Minibinder design against an integron gene cassette protein

The target is an integron gene cassette protein from Alphaproteobacteria, and the sequence used here may be a single domain of it. The site is a mostly helical surface where nonpolar side chains lie among glutamates and arginines.

Target sequence: MNRSQSNAVFSANVVAIPAASARLMVFEPCHGWREAVMNRLEELVRLEFGWDGYRGVPVTLENATFALRMLEAVCGPNAEAPQIVPGASGDLQIEWHSLKGDIELHVRGPNSVHAWRHLVGKVEDGDNLELTNDFSAVAAWVKEQTEPNLAPATAAA

Starting binder, 89 residues: MSVKERLRELLEEVLEEYGGDDPEEVAEEAFEAVRERLEEYEDDDEYSISNYEIVKLHAEKKGRYFYFMGLYRNKKTGEKIPVFVRLRR

Predicted complex (target, then binder):
Amino acid sequence: MNRSQSNAVFSANVVAIPAASARLMVFEPCHGWREAVMNRLEELVRLEFGWDGYRGVPVTLENATFALRMLEAVCGPNAEAPQIVPGASGDLQIEWHSLKGDIELHVRGPNSVHAWRHLVGKVEDGDNLELTNDFSAVAAWVKEQTEPNLAPATAAA
Amino acid sequence: MSVKERLRELLEEVLEEYGGDDPEEVAEEAFEAVRERLEEYEDDDEYSISNYEIVKLHAEKKGRYFYFMGLYRNKKTGEKIPVFVRLRR
């Protein structure tokens, strides 16, 4: 009987949507960048000590979780997924490189971010910001530099 | 259903039970609850997430959204499985 019912009972517990988590199922990634970012961050927290050929530690759970939270604030639905590169101390860098220029965010820790960007045709020193909890400037950079040229689609957000 | 999806769902179930506003306290309570739930699974050979233990759980909050990352490890192989959970309150 347990074998004949195991799919029904276990499927009801596993497959059935828990009442509270039904809200979570609605929020599954509807953005291509989110799935790519989550997969990459998961890779980076799985790194082994010495991954850089020296004393590199994996990206910390704190930095990975914060990075996703920050990217939810700076990436619109049409944003290009960034490249994410581990640092040796559990930190990470998030990068966009496009025909319009570059954006680089260095996450030293939650709410401790150095942001830099350069626009093609502008002074090479670029713009630098030290950010804690307001990433609206970076959201504007990401929209300007990485979003497709279909401006009316962004109004439908 | 993959082992990763089952581990994520276990974390989601536990997190639904803890409705505090402080992400650090919620993470601490949920960590212990997941650990206890996994110990209960030791006798379940057919759906063996019992081979895993939770080693860390971190939370962030922005507005009504909580962002969690849990790290599980296979007790026999050392394989690590990270999972994300995003909740709206």

All structures and binding outcomes described here come from computational prediction, and none has been measured.

The starting minibinder lays three β-strands across the site. They cover the target's M38, L41, V45, L61 and L68, with the charged target residues E42, R46, E62, R69 and E72 around them. Each design is made from the best one so far, called the template, and is compared with it. Edits always refer to binder positions.

Design 1. P82W is predicted to destabilize the complex severely. In the template, P82 sits on the third strand against the target's E42, V45 and R46. With tryptophan there, the binder has no reliable predicted placement. The likely reason is that the strand lies too close to the target helix to admit a large indole ring. The starting design remains the template.

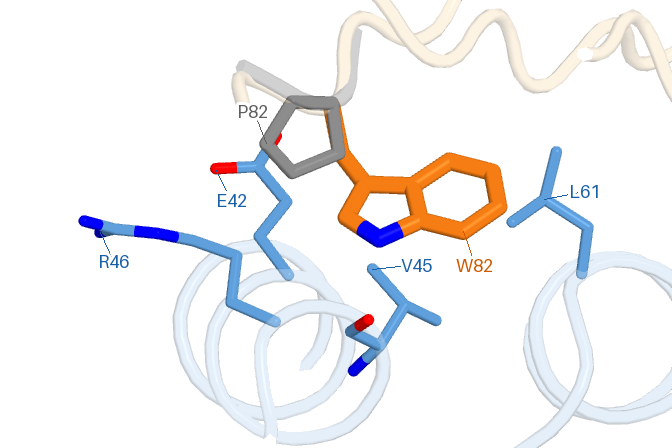
P82W laid onto the template's pose near target E42, V45 and R46, with the old side chain in gray, the new one in orange and target residues in blue. These views use one predicted model apiece and draw its polar contacts as dashes; a bond that most other predictions lack is treated as absent in the text.

Design 2. With E60K, predicted affinity falls sharply. E60, on the first strand, rests against the target's T65 and F66 and forms a salt bridge with target R69. Lysine puts a positive charge where that arginine had a negative partner, and the prediction no longer settles on a binding mode. Repulsion in place of attraction is the natural reading. The edit is dropped.

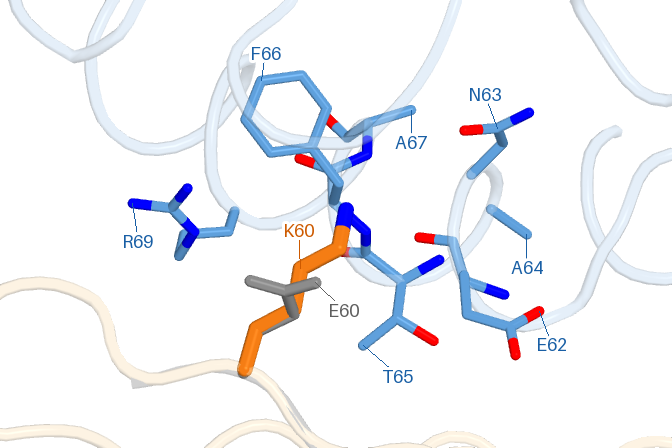
E60K laid onto the template's pose, with target T65, F66 and R69 among the residues drawn.

Design 3. H58L ranks far worse. H58, also on the first strand, lies against the target's L61, E62 and T65, a patch that is partly nonpolar and partly polar. The leucine variant cannot be placed with confidence. Leucine could suit target L61, but it lacks the flat shape and polar nitrogens that may let histidine fit beside the other two residues. H58 stays.

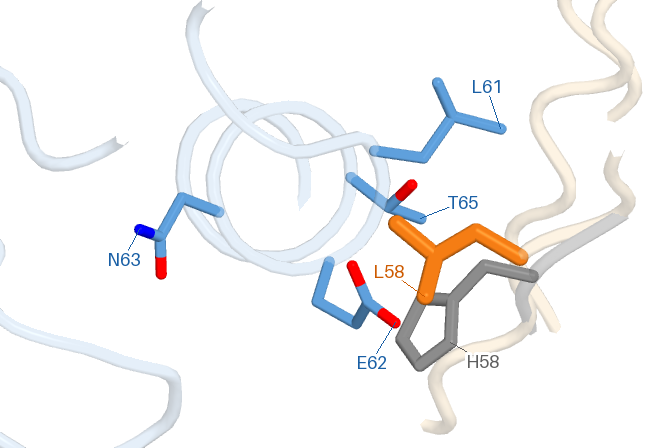
H58L laid onto the template's pose beside target L61, E62 and T65.

Design 4. E12A/F84L is computed to be strongly unfavorable. E12, on the first helix, has no consistent contact with the target. F84, on the third strand, occupies the middle of the site among the target's M38, L41, E42 and L68. No dependable pose emerges for the variant. A shorter, branched leucine may fill that space poorly, but the two edits arrive together and their effects cannot be separated. Neither is kept.

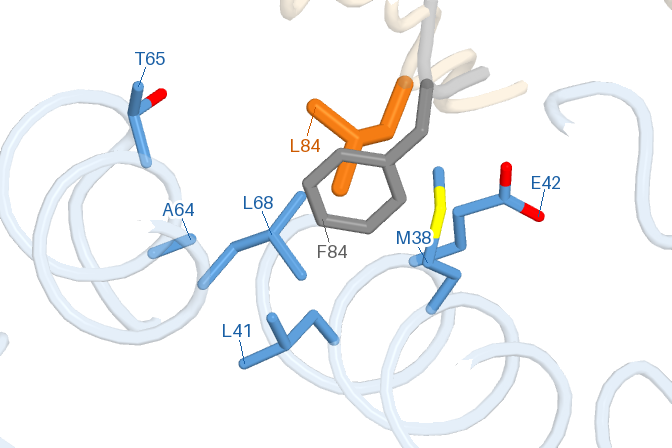
The F84L edit among target M38, L41, E42 and L68.

Design 5. R88H is predicted to be beneficial. R88, near the end of the third strand, lies against the target's F27, whereas H88 makes no persistent contact in this model. Binder R86 also stops packing against target E72. Since contacts are only lost, they do not explain the gain. This design becomes the template.

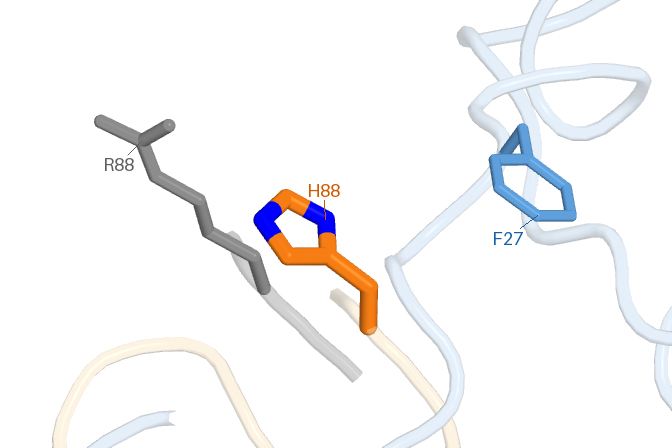
R88H next to target F27.

Design 6. Predicted affinity falls steeply with M69Y. Binder M69 reaches from the second strand to the target's E42, V45, L61 and A64, in the heart of the interface. With tyrosine, the modelled complex loses its defined arrangement. Methionine can bend to fit among these residues, while a rigid ring tipped with a hydroxyl probably cannot. The template keeps M69.

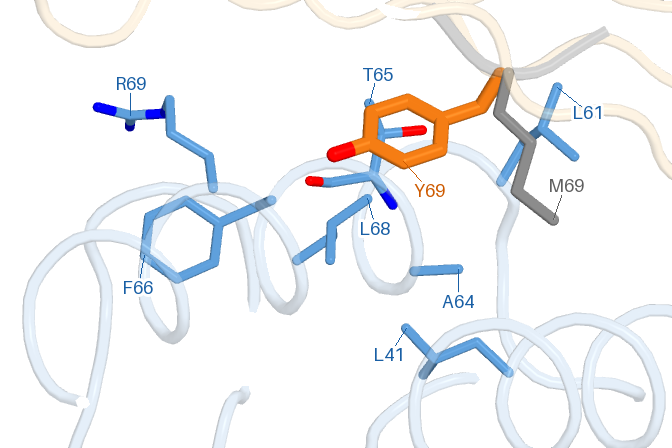
M69Y laid onto the template's pose, with target L41, L61, A64 and T65 among the residues drawn.

Design 7. H58K is predicted to be highly deleterious. Lysine might in principle pair with the target's E62, yet the histidine's contacts with target L61, E62 and T65 give way to an uncertain pose. Both a nonpolar and a positively charged replacement have now ranked far below histidine, which suggests that the compact polar ring itself matters. The edit is discarded.

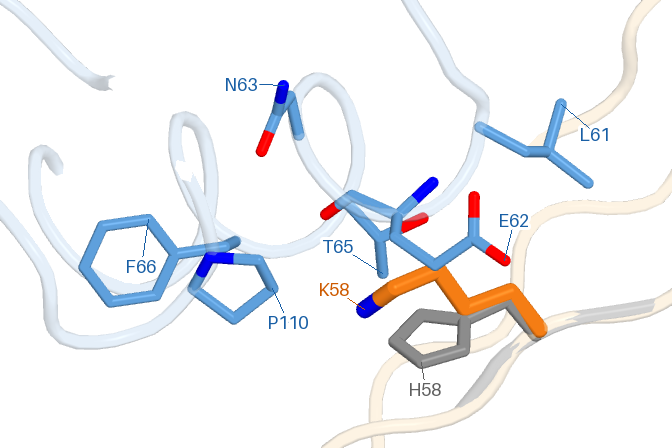
H58K laid onto the template's pose near target L61, E62 and T65.

Design 8. F84M is predicted to stabilize the complex. Methionine keeps the phenylalanine's contacts with the target's M38, L41, E42 and L68, extends to target A64 and T65, and makes a backbone hydrogen bond with target E42. The binder also shifts on the target. Its R8 gains a salt bridge with target E42, and its V26 and F66 reach target M25, while its M69 leaves target A64 and its K80 no longer packs against target R46.

A long, unbranched side chain may follow this surface better than a ring does and let the sheet reseat. That would be consistent with the leucine in design 4, although a second edit clouds that comparison. The template now carries F84M/R88H.

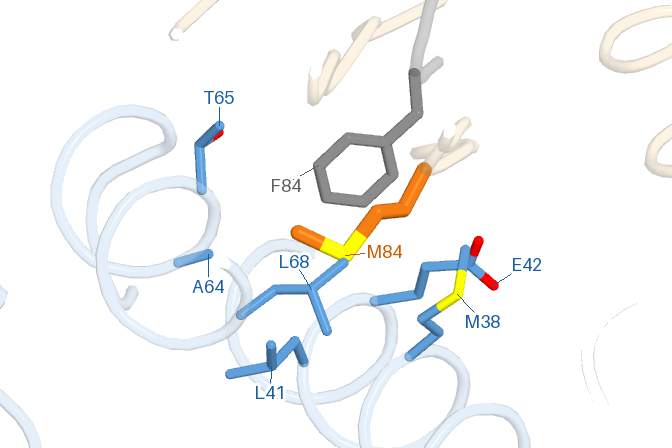
F84M surrounded by target M38, L41, E42, A64, T65 and L68.

Design 9. R86H ranks much worse. In the current template, R86 on the third strand forms salt bridges with the target's E28 and E72 and lies against target C30, R34 and E72, despite sharing the charge of R34. Histidine touches target E28 and R34 but makes neither salt bridge. Elsewhere, binder E60 gains packing against target R69, and binder V26 and F68 lose target M25. A short, mostly neutral ring seems unable to span the two glutamates as arginine does. R86 is retained.

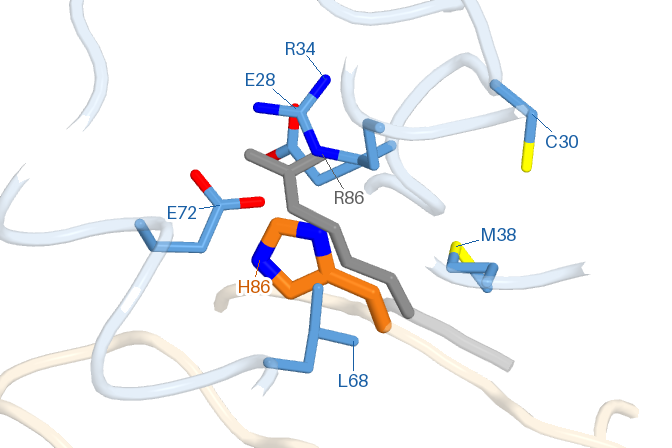
R86H among target E28, C30, R34 and E72.

Design 10. Y18Q is computed to be very unfavorable. Y18 sits in a binder loop and only grazes the target's M25, yet the glutamine variant yields no trustworthy pose. So marginal a contact does not account for so large an effect. The template is unchanged.

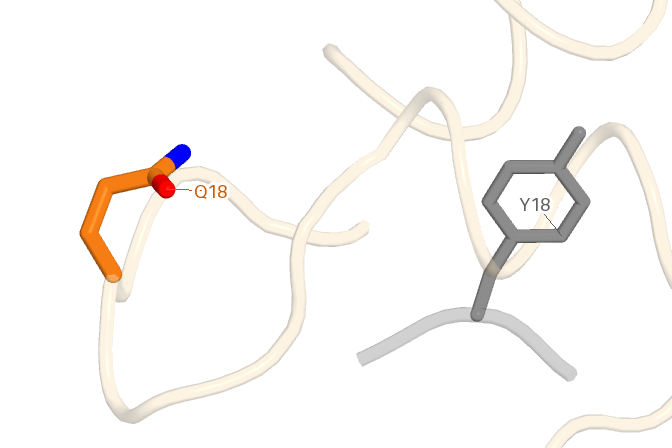
Y18Q laid onto the template's pose, with no target residue close enough to be drawn.

Design 11. Y67K is predicted to destabilize the complex greatly. Y67, on the second strand, lies across the target's L68, R69 and E72, and with lysine the binder's position becomes uncertain. The aromatic ring probably offers a broad face to the leucine and to the aliphatic parts of the charged side chains. Lysine gives up that face and, although it could pair with target E72, brings a positive charge next to target R69. Y67 stays.

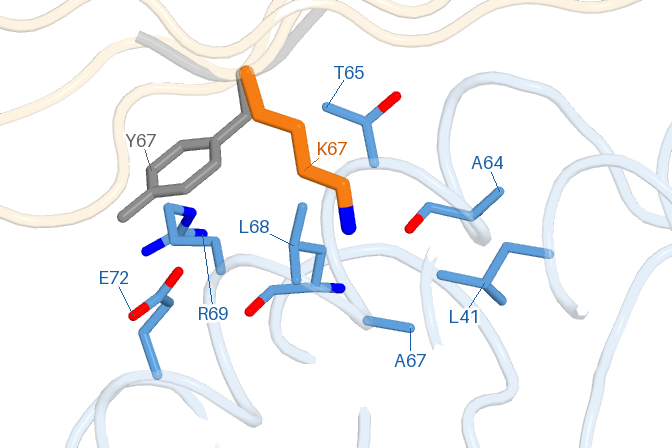
Y67K laid onto the template's pose beside target L68, R69 and E72.

Design 12. With R86K, predicted affinity drops a long way. Lysine preserves the salt bridges to the target's E28 and E72 and remains near the like charge of target R34, but it no longer packs against R34 or target C30. The pose moves. Binder M69 regains target A64, while binder R8 loses its salt bridge to target E42, binder E12 leaves target F27 and binder V26 leaves target M25. Charge alone appears insufficient here, and arginine's extra reach and flat guanidinium group may help hold the binder in register. The edit is not carried forward.

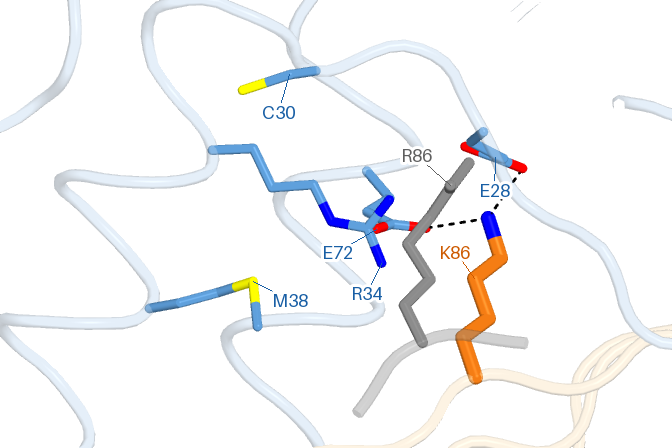
R86K with target E28, C30, R34 and E72 around it.

Design 13. Y18Q/R86H is predicted to be strongly deleterious. The pair removes both the loop tyrosine near the target's M25 and the arginine that bridges target E28 and E72, and the prediction finds no convincing placement. Each edit ranks far worse by itself on this template, and neither compensates for the other. The template stands.

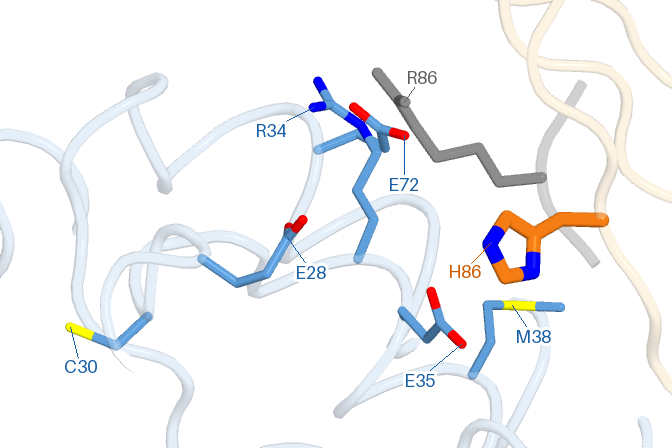
The R86H edit near target E28, C30, R34 and E72.

Design 14. With Y18Q/P82A, predicted affinity rises. Q18 has no lasting contact with the target, and A82 touches only target E42, where proline also reached target V45 and R46. Binder K80 regains its packing against target R46. Meanwhile binder E79 loses a salt bridge to that arginine, and binder V26 and F68 lose target M25.

Y18Q alone ranks far worse on the same template, so adding P82A reverses its outcome. P82A is not tested alone, however, and the gain may depend on the pair. Alanine is small and restores the backbone NH that proline lacks, which may let the third strand sit more comfortably against the target helix. A tight space would also explain the result with tryptophan in design 1. Both edits enter the template.

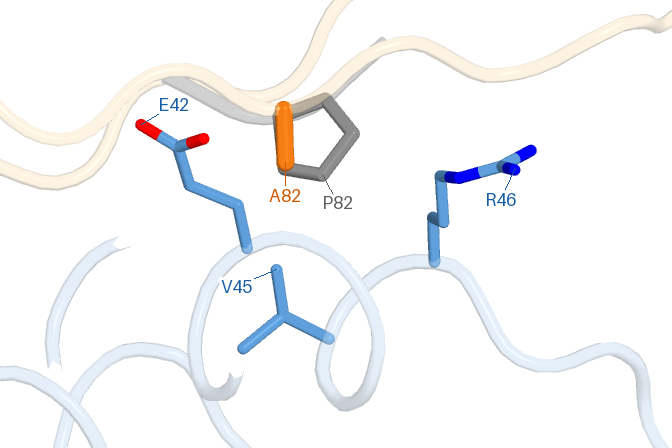
The P82A edit facing target E42, V45 and R46.

Design 15. E12L/K56R ranks far below the template. By this stage binder E12 rests against the target's F27, while K56, on the first strand, lies along target L61 and forms a salt bridge with target E62. Both edits look chemically reasonable, since leucine could suit a phenyl ring and arginine keeps the positive charge. Even so, the variant has no well-defined pose. The contacts offer no clear cause, and neither edit can be singled out. Both are dropped.

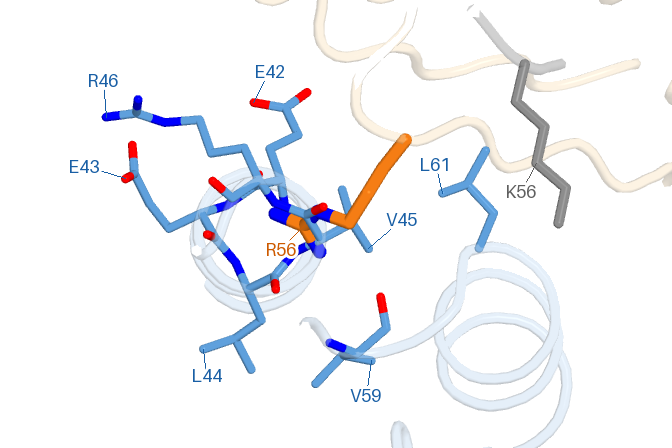
The K56R edit laid onto the template's pose, with target V45, R46 and L61 among the residues drawn.

Design 16. R86E is computed to be markedly unfavorable. Glutamate turns the like-charge approach to the target's R34 into a salt bridge, but it gives up the bridges to target E28 and E72. The binder shifts, and its K80 loses a backbone hydrogen bond with target R46. Together with the histidine and lysine variants, this suggests that pairing with both glutamates through a long, flat cation is worth more than satisfying R34. The template keeps R86.

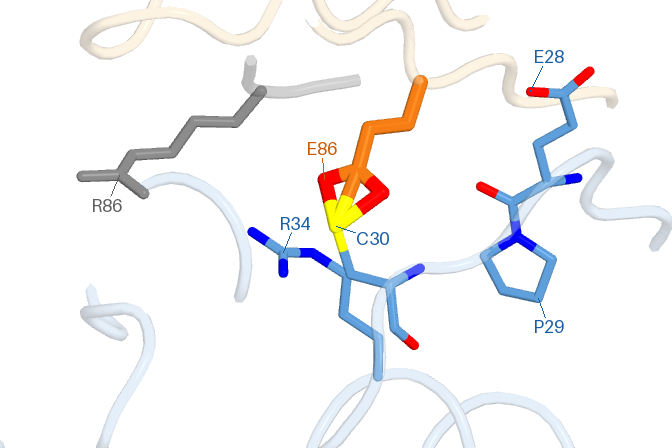
R86E near target E28, C30 and R34, with the old binder laid onto the new pose.

The best design overall is design 14, which carries Y18Q/P82A/F84M/R88H. It ranks far better than the start, and its interface is predicted with confidence.

Final binder: MSVKERLRELLEEVLEEQGGDDPEEVAEEAFEAVRERLEEYEDDDEYSISNYEIVKLHAEKKGRYFYFMGLYRNKKTGEKIAVMVRLHR

In this model the binder's C-terminal end lies along a target loop. Binder L87 touches target M25 and F27, and binder R89 also meets M25. Binder H88, which had no persistent contact when introduced, now makes a backbone-to-backbone hydrogen bond with target V26 and a hydrogen bond with target E28.

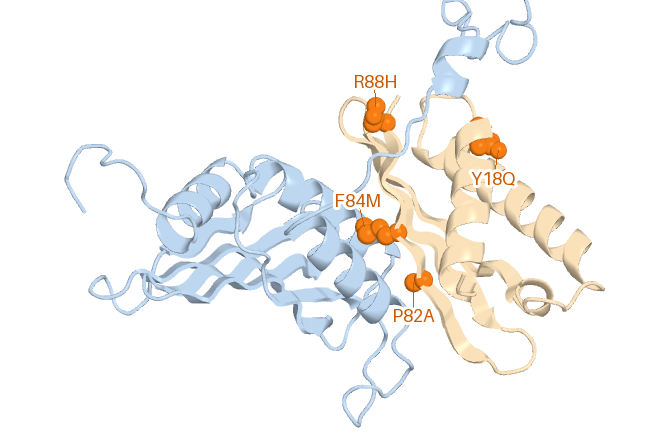
The whole final complex, with the target in pale blue, the binder in pale orange and the side chains that differ from the start as orange spheres.

For this target, the predictions favor a sheet with flexible nonpolar side chains at its center. Methionines at binder positions 69 and 84 together cover the target's M38, L41, V45, L61, T65 and L68. Position 82, close against target E42, does best as a small alanine, at least alongside Q18. Around this center the favored residues are rings, with histidine at binder position 58 over target L61, E62 and T65, and tyrosine at position 67 over target L68, R69 and E72.

At the rim, the predictions favor matched charges: binder E60 for target R69, and specifically arginine at position 86 for target E28 and E72. Histidine is preferred to arginine at position 88. The best model also pairs binder K56 with target E62 and binder K4 and R8 with target E42, and has binder K80 hydrogen bonding to target R46 and L47, though no design tests these individually.

The predictions disfavor bulky aromatics at binder positions 69 and 82, lysine at 58, 60 or 67, leucine at 58, and histidine, lysine or glutamate at 86. They also caution against judging an edit in isolation, since Y18Q ranks far worse alone and yet belongs to the best design when joined by P82A.